# Fitting a helical minibinder to a single-stranded DNA-binding protein

The surface that this binder covers is mostly β-strand, with exposed aromatic rings set among charged and small polar side chains. It belongs to a single-stranded DNA-binding protein from Pseudonocardiaceae.

Target sequence: MAIGETTVTVVGNISSEVFMKDTHSGSVAGFWLRSNERRYDKESGEWCNGRSLAVRVSCWRRLAENVRDSLSKGDPVVVSGRLYTTEFVTDGQSRTVTELEAQAVGPNLSWCTSGVQRNPRGRNRPDPGHGVGETAEPAMATASAA

Starting binder, 73 residues: SREAEIIRQIERVVDRIERLIDAGDHSPAVKAEIARLVREFLALIREVGPDNAEADFYLMYINSRVRGYLRAQ

Structure prediction before any mutation:
């Protein structure tokens, strides 16, 4: 744990594809997150855009896998995590990257509905129905709807 | 397309950088090779242009990996 970290919560929409790479030490996923303010302008009588925020989000390990499996471009989300900027220098040029390293990501249920499928917890998980999930839950409904 | 081709080149350079970092060798020769590959990577990022979210992902990823590598020495 570090001192002086900036923890933020950003409410917005996934504004890019969700990209994923499997690495030696686990998975990483990334996407852009956009948050737009809306303001009512009494003089014009219209709702208009206010300020906006766009930030790169990274997710690691199991969170990355779950985001890739659960969320897509356009989805309304809430992201909580650490916001920081890093710098590295190559050939005398400095390049900075600002990113939000997610600790938690979830659908924003003000704008959607979502089911929940819990992660297996190792030895305590029940043995689910063998093979696919069409017999245990919406998978049956999904298969019949197709 | 030209954009998809550049992305494939980025992926190849990313994989090369990743392999060197994963080897854990902090000799000056390996550090120099990683630096050379990062320059090649950044040139490809510049070539693909500013509106490619996949390139942005690789930039974030490489930044994270290189920072981790430098801290480990």

The binder's third helix lies against the strands and makes most of the contacts. All structures and outcomes here are computed rather than measured, with each swap judged by how a model rates the predicted interface. Every step starts from the incumbent, the best design so far.

## Step 1: A53V

Binder Ala53, in helix 3, rests on target Phe19. With valine there, the modelled interface deteriorates, so alanine stays. Val53 also reaches target Ser16 and Trp32, but binder Asp56 loses its hydrogen bond to Trp32. The branched side chain may disturb this neighboring polar contact.

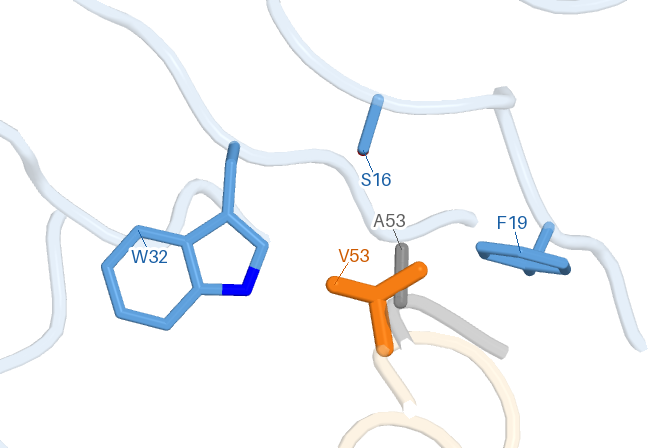
A53V, with the old side chain gray, the new one orange, and target Ser16, Phe19 and Trp32 blue. The close-ups each come from a single predicted structure, whose polar contacts are dashed; the text goes by what most predictions agree on, which may be fewer bonds.

## Step 2: V14L, A53I and R67M

Binder Val14 grazes target Lys21, while Ala53 and Arg67 meet target Phe19 and Thr86. These swaps are expected to reduce affinity sharply and are dropped. The model cannot place the variant reliably. Crowding at position 53 is plausible, though not tested separately here.

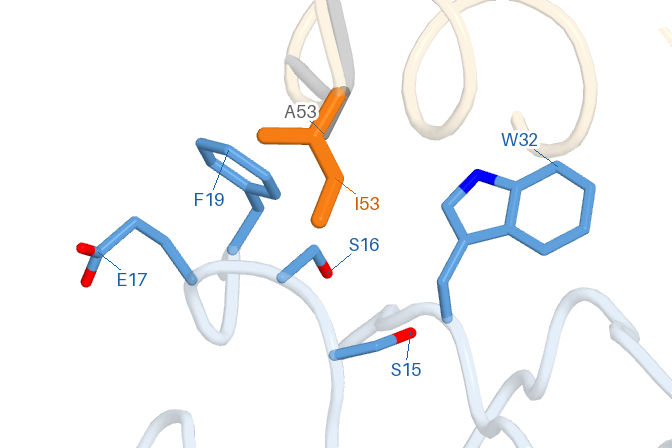
A53I overlaid on the earlier pose, near target Ser16, Phe19 and Trp32.

## Step 3: D22N

Binder Asp22, in helix 1, brushes target His24. Its neutral counterpart leaves predicted affinity about level, and the incumbent stands. Asn22 hydrogen-bonds to the histidine, but such a bond on a loop may gain little over bonding to water.

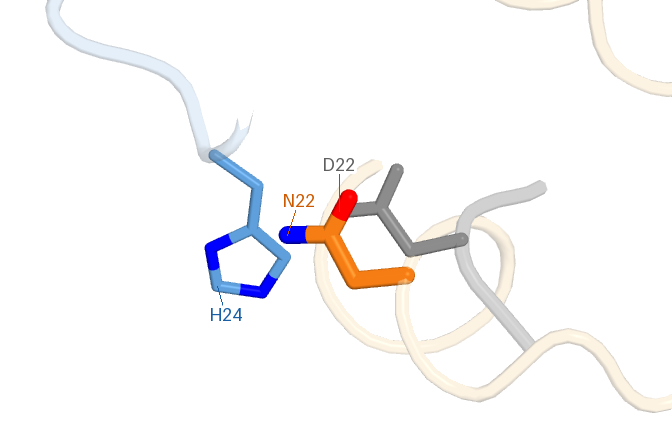
D22N beside target His24.

## Step 4: N63T

Binder Asn63, in helix 3, hydrogen-bonds to target Thr86 and leans on Phe88. The modelled interface improves with threonine, which is carried forward. Thr63 gives up the bond but touches both residues and target Val97, while binder Arg67 gains a hydrogen bond to target Tyr84. Threonine's methyl group probably suits this largely nonpolar patch.

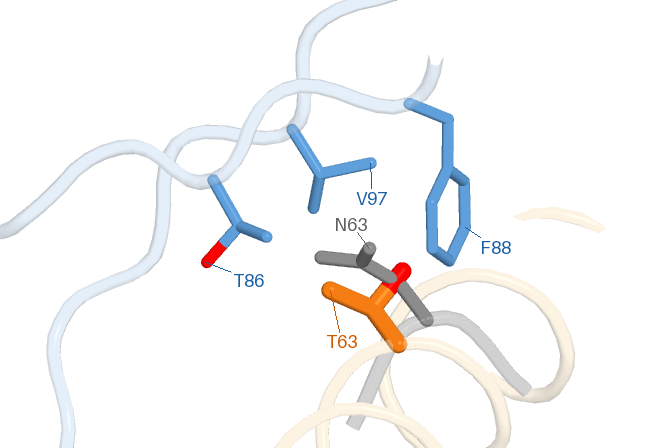
N63T among target Thr86, Phe88 and Val97.

## Step 5: R39P, I45K and F57Y

Binder Arg39 pairs with target Asp91, Ile45 skims target Arg95, and Phe57 nestles among target Phe19 to Lys21 and Val28 to Gly30. The modelled interface deteriorates severely, and nothing is kept. No dependable pose emerges. Proline may distort helix 2, or the tyrosine hydroxyl may not fit the snug site.

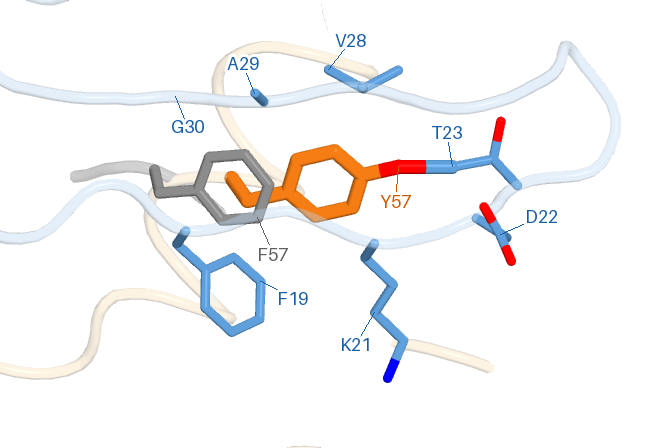
F57Y with target Phe19, Lys21, Val28 and Gly30.

## Step 6: R12E

Binder Arg12, in helix 1, has no consistent partner on the target. Reversing its charge makes little predicted difference, so arginine remains. Glu12 is equally out of contact, which likely explains the tolerance.

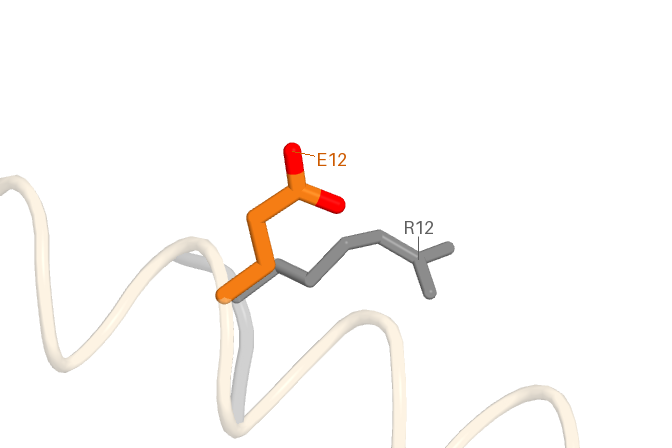
R12E, with no target residue near enough to draw.

## Step 7: D15S, A53M and M60Y

Binder Asp15 forms a salt bridge with target Lys21, Ala53 meets target Phe19, and Met60 lies on target Arg56 and Ser58. A large loss of affinity is predicted, and the incumbent holds. The variant's placement is uncertain. Removing a charge pair and enlarging two contact residues could each contribute.

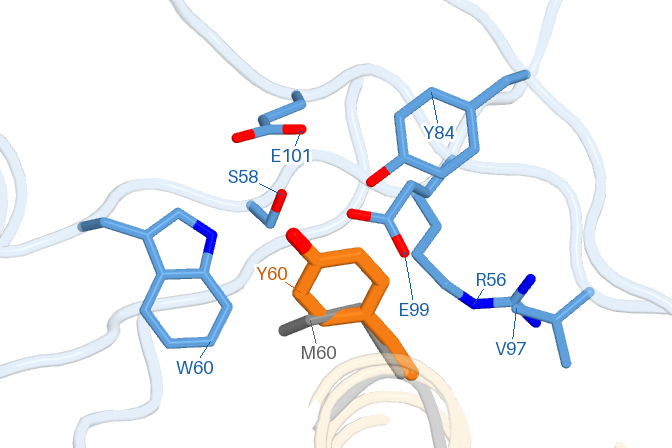
M60Y overlaid on the earlier pose, near target Arg56, Ser58, Trp60 and Val97.

## Step 8: L59N

Binder Leu59, in helix 3, sits against target Arg95 and Val97. Asparagine is expected to reduce affinity and is not adopted. Asn59 only grazes target Phe88, and the salt bridge from binder Arg39 to target Asp91 disappears. The swap seems to surrender nonpolar contact without gaining a polar partner.

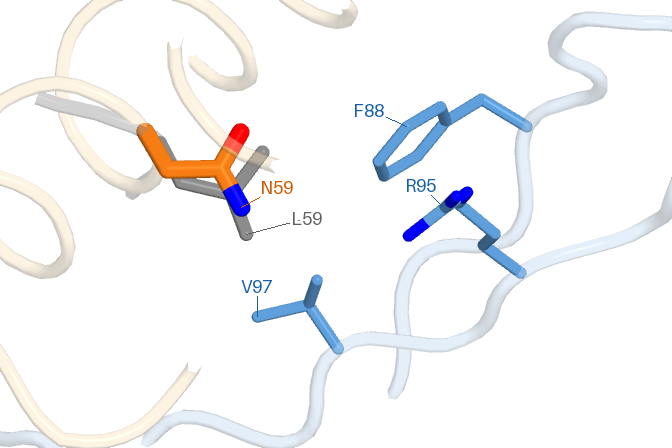
L59N near target Phe88, Arg95 and Val97.

## Step 9: E18L, D56N and M60A

Binder Glu18 pairs with target Lys21, Asp56 engages target Trp32 and Arg56, and Met60 covers target Arg56 and Ser58. The modelled interface deteriorates greatly, so all three stay as they were. No trustworthy pose remains, perhaps because two acidic partners and methionine's bulk vanish together.

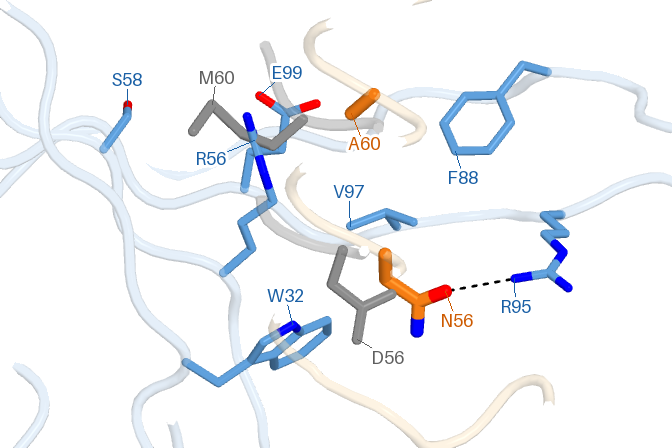
M60A and D56N with target Trp32, Arg56 and Ser58.

## Step 10: D22N

Binder Asp22 still brushes target His24, now in a design carrying Thr63. Here the swap is expected to reduce affinity, and it is set aside. Asn22 makes no hydrogen bond this time, while binder Ser64 and Arg67 lose contact with target Trp60 and Tyr84, respectively. The local contacts do not explain these distant changes.

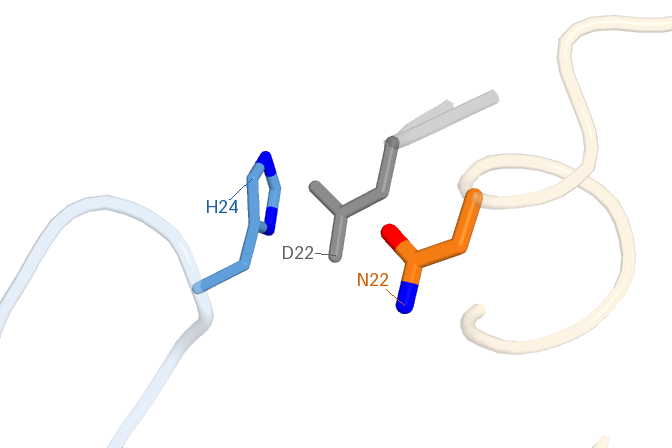
D22N next to target His24.

## Step 11: V38L, L42E and L59N

In helix 2, binder Val38 has no regular contact and Leu42 touches target Phe88 and Arg95. Binder Leu59 lies on target Arg95 and Val97. Together the swaps improve the modelled interface, giving a new incumbent.

Leu38 reaches target Phe88, Glu42 forms a salt bridge with target Arg95, and Asn59 hydrogen-bonds to the same arginine. Binder Arg67 shifts from target Tyr84 to Phe88 and the Glu87 backbone. L59N was unfavorable alone, so context matters: the trio plausibly gives the arginine polar partners while keeping the aromatic ring covered.

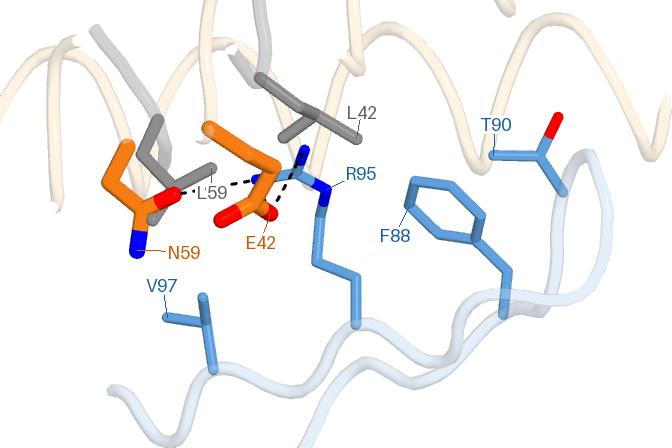
L42E and L59N around target Phe88, Thr90, Arg95 and Val97.

## Step 12: R39Y, A53L and F57W

Binder Arg39 pairs with target Asp91, while Ala53 and Phe57 share target Phe19. Predicted affinity falls steeply, and the swaps are discarded. The model settles on no clear arrangement. Overfilling the space around Phe19 and losing the salt bridge are both possible causes.

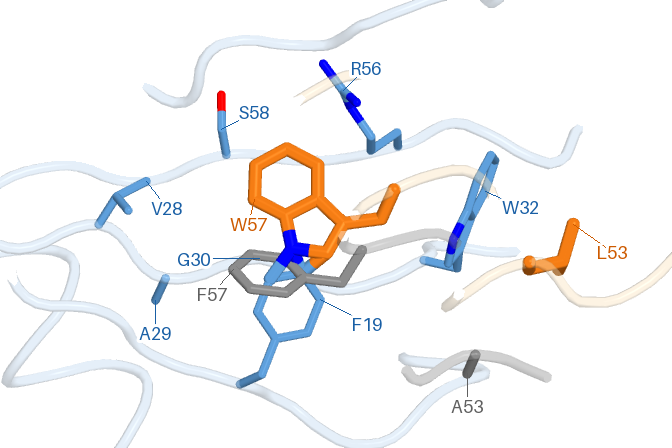
F57W and A53L near target Phe19, Val28, Gly30 and Trp32.

## Step 13: A35I, F57R and L70K

Binder Ala35 just reaches target Asp91, Phe57 lies between target Phe19 and Val28, and Leu70 touches target Phe88. The modelled interface deteriorates drastically, leaving the incumbent in place. The pose is unreliable, but putting charges at two hydrophobic contacts is a likely cost.

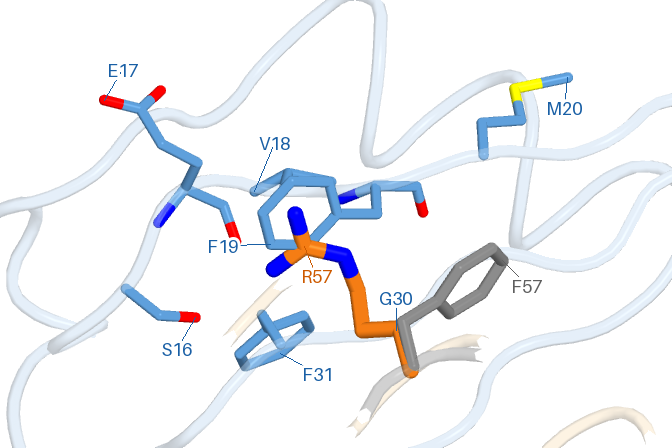
F57R overlaid on the earlier pose, near target Phe19, Met20 and Gly30.

## Step 14: A53I, I62V and R67L

Binder Ala53 meets target Phe19, Ile62 has no stable target contact, and Arg67 spans target Thr86 to Phe88. This set is expected to reduce affinity greatly and is rejected. Without a credible pose, we can only suspect the extra bulk at position 53 or leucine's inability to replace arginine's hydrogen bond.

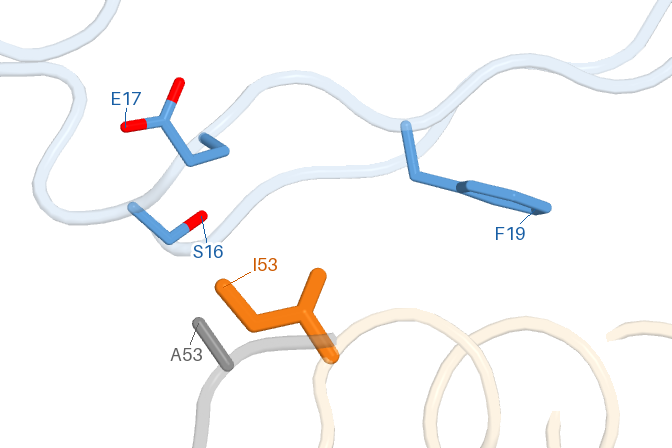
A53I beside target Ser16, Glu17 and Phe19.

## Step 15: E18Q, T63W and S64M

Binder Glu18 pairs with target Lys21, Thr63 fits against target Thr86, Phe88 and Val97, and Ser64 skims target Trp60. The modelled interface deteriorates sharply, so the incumbent remains. Met64 gains packing against Trp60, but Gln18 loses the salt bridge and Trp63 retains only Phe88. Binder Leu38 and Val66 lose their contact with that ring, suggesting that tryptophan wedges the surfaces apart.

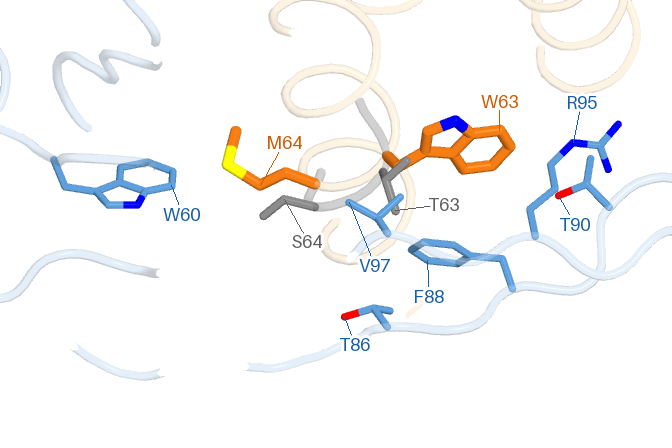
T63W and S64M with target Trp60, Thr86, Phe88 and Val97.

## Step 16: D22N, F41L and E54K

Binder Asp22 now hydrogen-bonds to target His24, Phe41 touches target Arg95, and Glu54 lies on target Phe19. The combination is expected to enhance affinity and is kept. Lys54 still meets Phe19, Asn22 and Leu41 only graze their partners, and binder Arg67 loses its bond to the target backbone. These contacts do not explain the gain, and no single swap can take the credit.

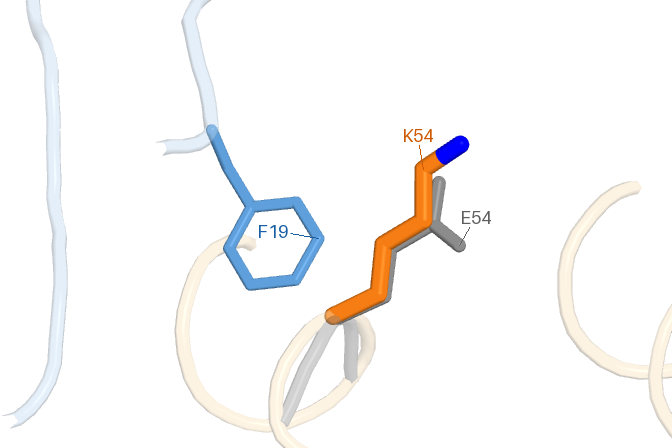
E54K against target Phe19.

## The resulting design

The best design overall carries D22N, V38L, F41L, L42E, E54K, L59N and N63T. Its interface is confidently predicted and rates far above the starting one.

Final sequence: SREAEIIRQIERVVDRIERLINAGDHSPAVKAEIARLLRELEALIREVGPDNAKADFYNMYITSRVRGYLRAQ

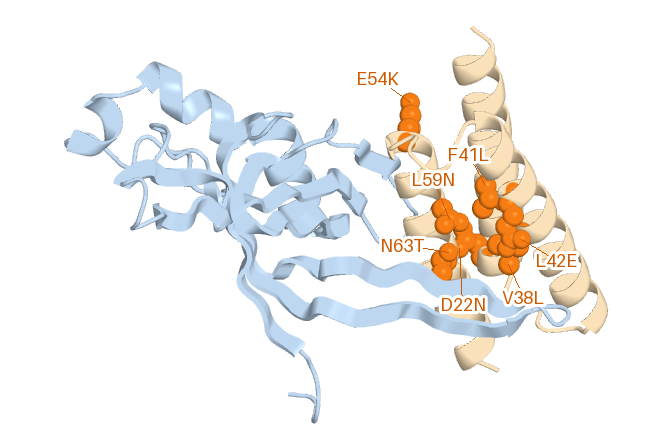
The final complex, with the target pale blue, the binder pale orange, and side chains that differ from the start as orange spheres.

## What this target wants

The predictions favor a third helix that joins two aromatic patches. At target Phe19, they favor binder Phe57 beside a small Ala53. Every variant altering either fares worse, although only A53V is tested alone. At target Phe88, they favor a compact Thr63, with binder Leu38, Val66, Arg67 and Leu70 also covering the ring. Binder Met60 supplies flexible packing between the patches.

The favored designs also match the target's charges. Binder Asp15 and Glu18 meet target Lys21, binder Asp56 meets target Arg56, and binder Arg39 meets target Asp91. Binder Glu42 and Asn59 share target Arg95.

The predictions argue against enlarging binder position 53 and against introducing Asn59 without its accompanying swaps. More tentatively, since the evidence comes from combined swaps, they discourage bulky aromatics at binder positions 60 and 63, charges at 57 and 70, and removal of the salt bridges.